Interviewer: The target is a cadherin domain-containing protein from Brevefilum fermentans, possibly just one domain of it: MIRGMGTCKGGDVPWLSENPKSGTIPPGGEVAIAVTFDSTGLGIGDYFAIIRVSSPPAPAIDVPVTLHVINEAPVAEDQAVTTPFNTPIAISLVATDPDGDVLAYSIVGGPGHGVLEYGMGELPALTYIPNPTWSGVDSFTFKANDGLIDSNIATVTITVGAKPLNKIFLPLIRR

The starting antibody Fv, numbered sequentially along each chain, is: VH: EVQLVESGGNLVQPGGSLRLSCEVSGFPVSRFAMSWVRQAPGQGLEWLSIIFSQGQTSYAESVKDRFTISRPDSKNTLYLQMNSLRAEDTGTYFCARLDASLGLGMDVWGQGTTVTVSS VL: DIQMTQSPSSLSASVGDRVTITCQASQDISKNLNWYQQKPGKAPKLLIYGADKLHTGVSSKFSGSGSGTHFTLTISSLQPEDIATYYCQQFLGGLVSFGGGTKVEIK

The two are predicted to dock like this:
Amino acid sequence: MIRGMGTCKGGDVPWLSENPKSGTIPPGGEVAIAVTFDSTGLGIGDYFAIIRVSSPPAPAIDVPVTLHVINEAPVAEDQAVTTPFNTPIAISLVATDPDGDVLAYSIVGGPGHGVLEYGMGELPALTYIPNPTWSGVDSFTFKANDGLIDSNIATVTITVGAKPLNKIFLPLIRR
Amino acid sequence: EVQLVESGGNLVQPGGSLRLSCEVSGFPVSRFAMSWVRQAPGQGLEWLSIIFSQGQTSYAESVKDRFTISRPDSKNTLYLQMNSLRAEDTGTYFCARLDASLGLGMDVWGQGTTVTVSS
Amino acid sequence: DIQMTQSPSSLSASVGDRVTITCQASQDISKNLNWYQQKPGKAPKLLIYGADKLHTGVSSKFSGSGSGTHFTLTISSLQPEDIATYYCQQFLGGLVSFGGGTKVEIK
């Protein structure tokens, strides 16, 4: 008979399970026990329990286990977008968190040939506005934070299309 | 209760200076692009200047080098410093908020303040 | 550098008429065009953004269309409260331009 025993008040712990919980081992045989750890709902830290293996009249064997709950960094993704000449484009920044945490985004390096427009708390949504004469490749960088650690720095590349050649209106009189 | 209130419009002689204020309520002034637009009596709207949420500025050619847009963070107020005023600067001056989610449309306007440049 | 040309500069129409106002851009601006209504003595009011999207709280009698260089604002049934000057506005490359305006009156 096998039971997981934790540091809780005289009972099994919810973050630890074992399978099989009981069985018979033939003489000279062995049985593998799958131990599953579930950190759902636990804060960062170390959690302790004991798996008791008993087969009376033999003495029970206590196997100590430790669950280390750690926070993994989020991952920010490189992105590429295209917009026509002089044309603003809405961009949604993309990052993922292995732990499922809510992410806060920030711009690390701004674009060289445009303006980023966004309000407080509106990231990951923003608008890129190219400078009036620019065409070509521009870029900016961003990161995400899960409340504890930063992601990698990711690059957003913006390709701004060439100026249209066949429609030019020039004011000839300035007054 | 989003509101923009302009003030500081006055009668000024040609060559003079004037500073317009736009008091902002209901949102932080630094969180949106903000603009000044003027309207001469009986005439259309003329865009003058924009300051983007991140601090970059742009100006109409007609006021470049004479007007300066600013928004000191501590006052939740947009300013337009106007120097070397000319008769053609006469008009009503509006401040407006631009919203990127509305095609950079000016979704909130003040009531305007009147500037008269005359000898 | 983007010039916005509105036409007509003024118009008179009867109550109930369908009214169409045009705006021409000097270069392709895609759908980056907004429409405003300004009643006498008042600040402008945003009607349409992104060429064809109705701003919150604006009557569905107003509609916009167009892309590229040619845009229209339509008032489906003109009423006395629609007497105003209407402006188009573009935003490209960190620069703003307004059209010259169209004054709409009732016959």

Where is the site?

Designer: It covers target strands around E117 and I129, plus loops around N86, G119 and P132. All structures and binding effects here are computed, not measured.

Interviewer: What does heavy-chain L104→F do, in CDR-H3?

Designer: The leucine rests on target I129. With phenylalanine, predicted affinity is higher, making this the running best. The ring also reaches target E117 and T127, probably covering more of the strands' surface.

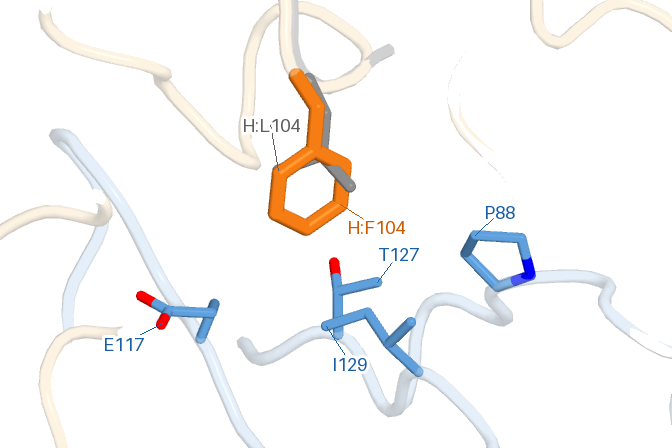
Heavy-chain L104→F near target P88, E117, T127 and I129, with the old side chain gray, the new orange and target residues blue. Dashes in these pictures mark polar contacts in a single prediction; only those that persist from model to model count as bonds in the text.

Interviewer: How about heavy-chain R31→V/light-chain L92→I/G93→V?

Designer: In CDR-H1, the arginine touches target Y118 and hydrogen-bonds to the G119 and G121 backbone. In CDR-L3, the leucine contacts target N86 and P88, while the glycine bonds to N86, backbone to backbone. Predicted affinity is much lower, and no reliable pose emerges. Lost hydrogen bonds or crowding could be responsible.

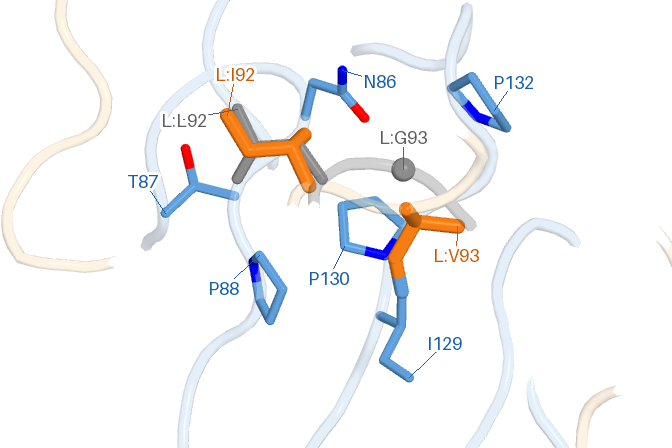
Light-chain L92→I/G93→V near target N86, T87 and P88.

Interviewer: And heavy-chain S53→L, in CDR-H2?

Designer: The serine hydrogen-bonds to target E117 through both backbone and side chain. This change gives far lower predicted affinity and an uncertain pose. Leucine is bulkier and lacks the hydroxyl that likely anchors the glutamate.

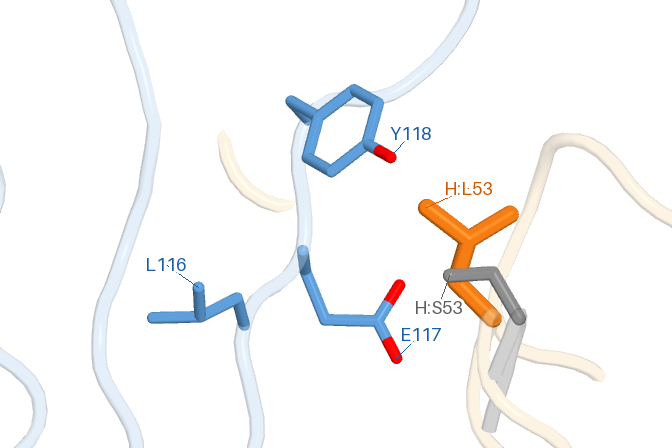
Heavy-chain S53→L near target L116, E117 and Y118.

Interviewer: What about heavy-chain A100→P/light-chain L92→D?

Designer: The CDR-H3 alanine lies against target E117 and Y118, the leucine against N86 and P88. Predicted affinity ends up much lower, without a dependable pose. Proline restricts the backbone and aspartate puts charge on a packing contact, so either might be the cause.

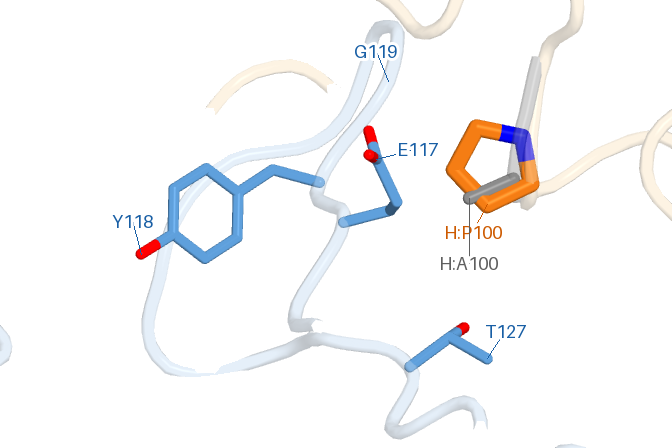
Heavy-chain A100→P near target E117, Y118, G119 and T127.

Interviewer: What happens with heavy-chain F52→Y/light-chain G94→W?

Designer: The phenylalanine contacts target V115 and E117; the glycine only grazes I129. Predicted affinity is about unchanged, so neither is kept. Tyrosine adds target I129, while tryptophan covers V115, I129, N131 and P132 and bonds to the P130 backbone. These extra contacts don't explain the flat result.

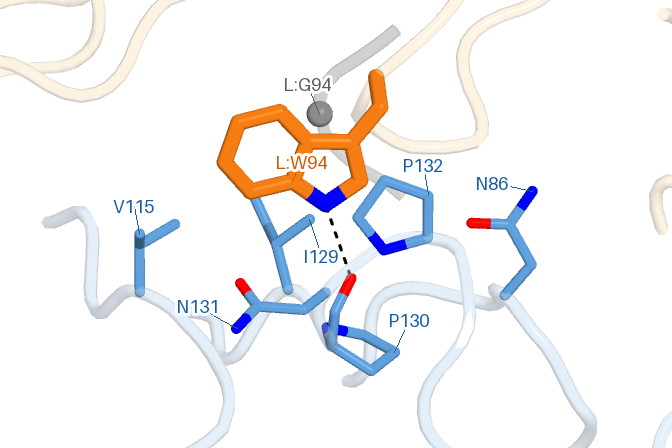
Light-chain G94→W near target V115, I129, P130, N131 and P132.

Interviewer: And heavy-chain R31→P/F52→W/S101→T?

Designer: The arginine holds the target's G119 loop, the phenylalanine meets V115 and E117, and the serine brushes M120. Together the changes leave predicted affinity far lower. The pose shifts: tryptophan adds target I129, but proline only skims the loop and threonine has no lasting contact. Heavy-chain F32 and D99 also lose contacts with that loop, suggesting its release is costly.

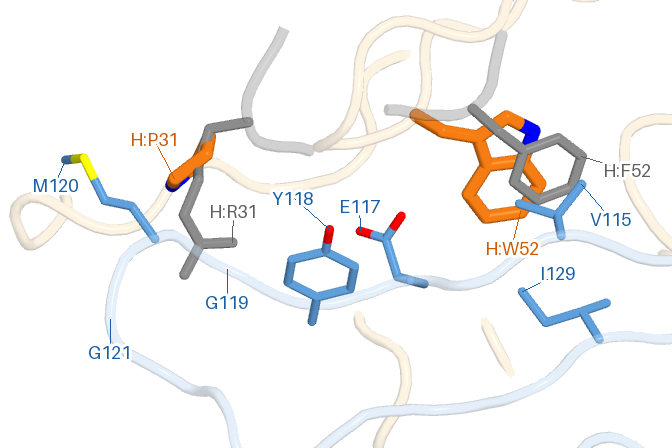
Heavy-chain R31→P/F52→W near target V115, E117, G119 and M120.

Interviewer: How does heavy-chain F32→A/Q54→I/light-chain G93→F fare?

Designer: The phenylalanine covers target G119 and M120, the glutamine hardly reaches L116, and the glycine bonds to N86. Predicted affinity is much lower, and the binder cannot be placed reliably. Removing one ring may leave a gap, while adding another may crowd the N86 loop.

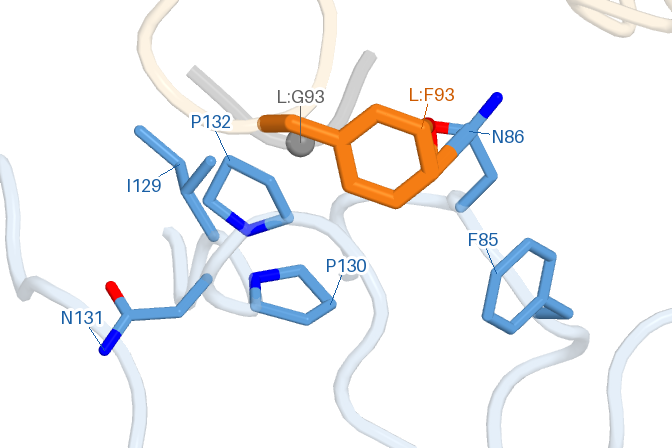
Light-chain G93→F near target F85, N86 and P132.

Interviewer: What about pairing heavy-chain A100→P/light-chain G94→W?

Designer: The alanine touches target E117 and Y118, and the glycine is just within reach of I129. Predicted affinity is much higher, and the pair joins the running best. Proline adds target G119; tryptophan lies across V115, N131 and P132 and bonds to the P130 backbone. Proline may steady CDR-H3 while tryptophan fills open surface, though neither is tested alone. This also points to light-chain L92→D as the earlier problem.

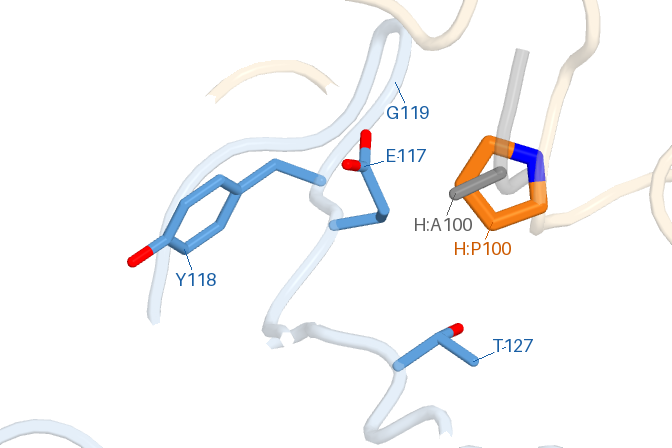
Heavy-chain A100→P near target E117, Y118, G119 and T127.

Interviewer: From there, heavy-chain F52→Y/light-chain G93→L?

Designer: The phenylalanine now spans target V115, E117 and I129, and the glycine still bonds to N86. The result is far lower predicted affinity. Tyrosine keeps the same neighbors, but leucine touches target N86 without the backbone bond. That loss is a plausible cause, though tyrosine may contribute.

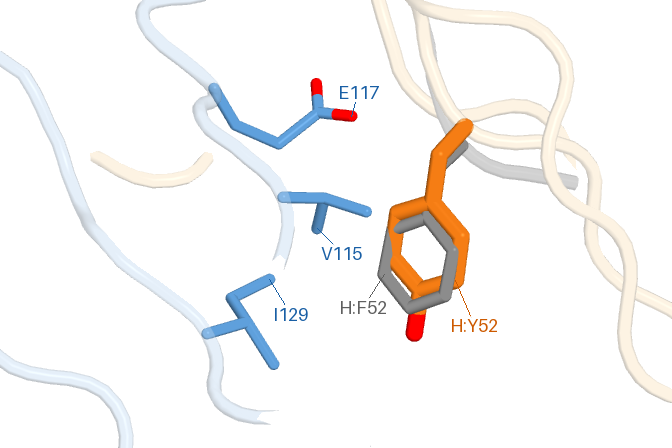
Heavy-chain F52→Y near target V115, E117 and I129.

Interviewer: And heavy-chain R31→D alone?

Designer: The arginine bonds to the backbone of target G119 and G121. With aspartate, predicted affinity is lower. It touches target G119 and M120 and bonds to the M120 backbone, but light-chain G93 loses its bond to N86. The shorter side chain may subtly alter how the binder sits.

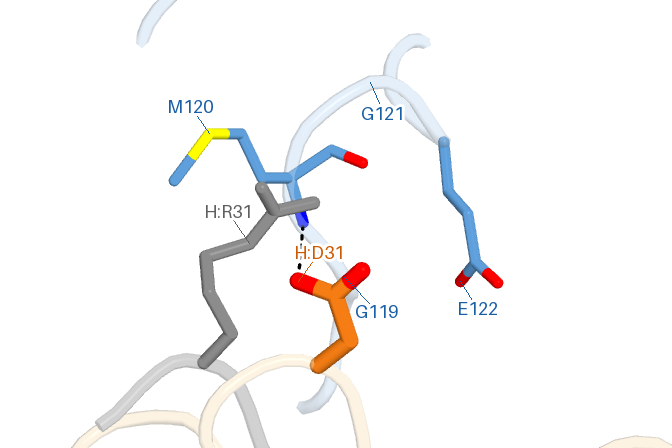
Heavy-chain R31→D near target G119, M120, G121 and E122.

Interviewer: What does heavy-chain F104→A do?

Designer: The ring contacts target P88, E117, T127 and I129. Without it, predicted affinity is much lower and the pose is unresolved. A methyl group presumably leaves a hollow in the middle of the interface.

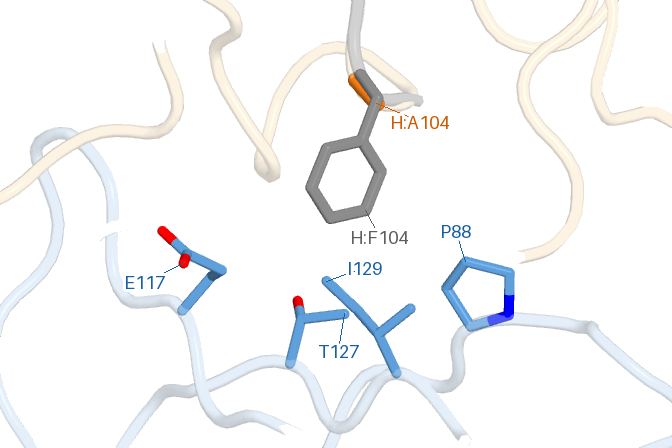
Heavy-chain F104→A, laid onto the earlier design's pose, near target P88, E117, T127 and I129.

Interviewer: How about heavy-chain F32→V/S53→Y/F104→W?

Designer: The first phenylalanine covers target G119 and M120, the serine holds E117, and the second phenylalanine sits over T127 and I129. Predicted affinity comes out far lower, with no trustworthy pose. Replacing serine is suspect, given the leucine result, so this says little about tryptophan itself.

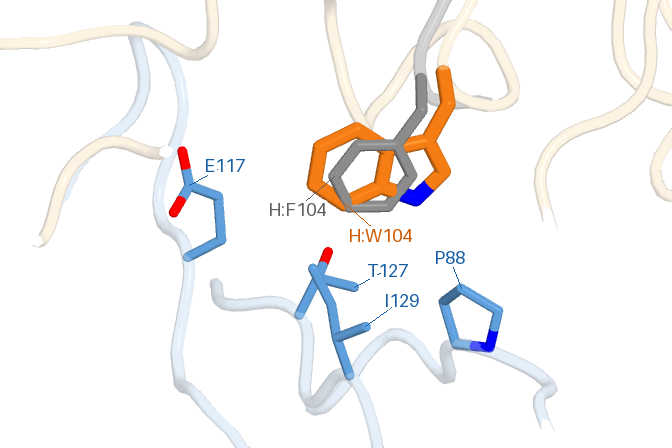
Heavy-chain F104→W near target P88, E117, T127 and I129.

Interviewer: And heavy-chain R31→D/F32→R/G103→S?

Designer: The arginine bonds to target G119 and G121, the phenylalanine contacts G119 and M120, and the glycine makes no consistent contact. This trial has higher predicted affinity and becomes the running best. Aspartate bonds to the target M120 backbone, the new arginine forms a salt bridge with E122, and serine stays clear. Heavy-chain S53 and Q54 gain bonds to the target Y118 backbone. Since aspartate alone is unfavorable, the salt bridge is a likely contributor, though serine could act indirectly.

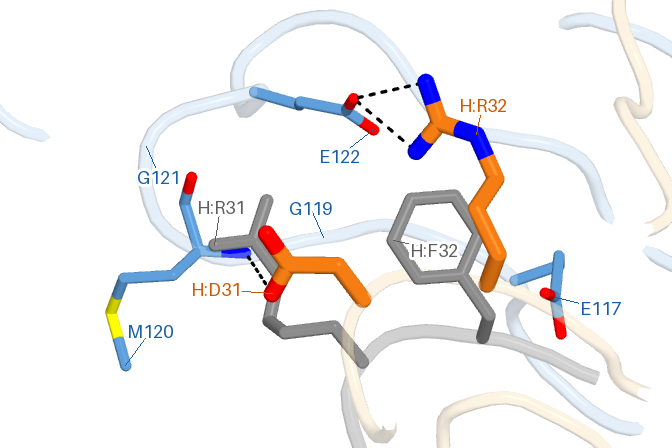
Heavy-chain R31→D/F32→R near target G119, M120, G121 and E122.

Interviewer: What about heavy-chain S53→D/light-chain G93→K?

Designer: The serine bonds to target E117 and Y118, the glycine to N86. Predicted affinity is much lower, and no convincing pose appears. Aspartate probably repels target E117, and lysine may crowd N86.

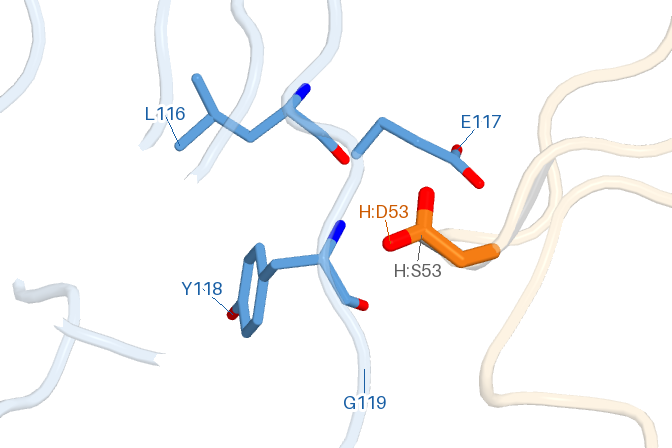
Heavy-chain S53→D, laid onto the earlier design's pose, near target L116, E117, Y118 and G119.

Interviewer: And heavy-chain S53→R/light-chain G93→D?

Designer: These replace the same links to target E117, Y118 and N86. Here too, predicted affinity is far lower. Arginine bonds to target Y118 and keeps the backbone bond to E117, but serine's side-chain bond is gone. Aspartate touches target N86 without the backbone bond. Both positions may simply need small residues.

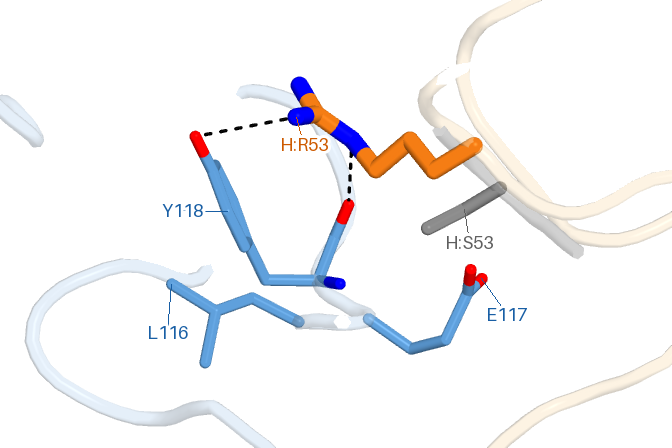
Heavy-chain S53→R near target L116, E117 and Y118.

Interviewer: Which design is best overall?

Designer: The one carrying heavy-chain R31→D/F32→R/A100→P/G103→S/L104→F and light-chain G94→W. Its predicted affinity is much higher than the starting design's, and its modelled interface is confident.

Its sequence is: VH: EVQLVESGGNLVQPGGSLRLSCEVSGFPVSDRAMSWVRQAPGQGLEWLSIIFSQGQTSYAESVKDRFTISRPDSKNTLYLQMNSLRAEDTGTYFCARLDPSLSFGMDVWGQGTTVTVSS VL: DIQMTQSPSSLSASVGDRVTITCQASQDISKNLNWYQQKPGKAPKLLIYGADKLHTGVSSKFSGSGSGTHFTLTISSLQPEDIATYYCQQFLGWLVSFGGGTKVEIK

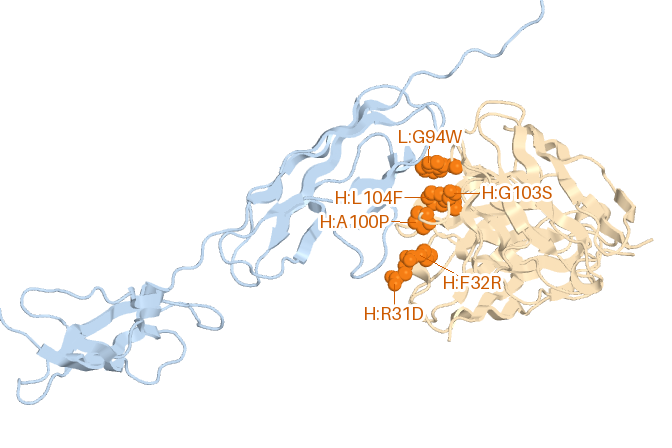
The whole final complex, target pale blue and binder pale orange, with side chains that differ from the start as orange spheres.

Interviewer: So what does this target want from a binder?

Designer: The predictions favor phenylalanine at heavy-chain 104, over target P88, T127 and I129, and a small hydroxyl at heavy-chain 53 for target E117. They favor heavy-chain P100 together with light-chain W94, whose ring covers target V115 and P132. At the target's G119 loop, they prefer heavy-chain D31 alongside S103 and R32, which pairs with target E122.

They disfavor shrinking heavy-chain F104, enlarging heavy-chain S53, or introducing heavy-chain D31 alone. Charge at light-chain 92 also looks unfavorable, as does replacing light-chain G93, whose backbone holds target N86, though both judgments rest on combined changes.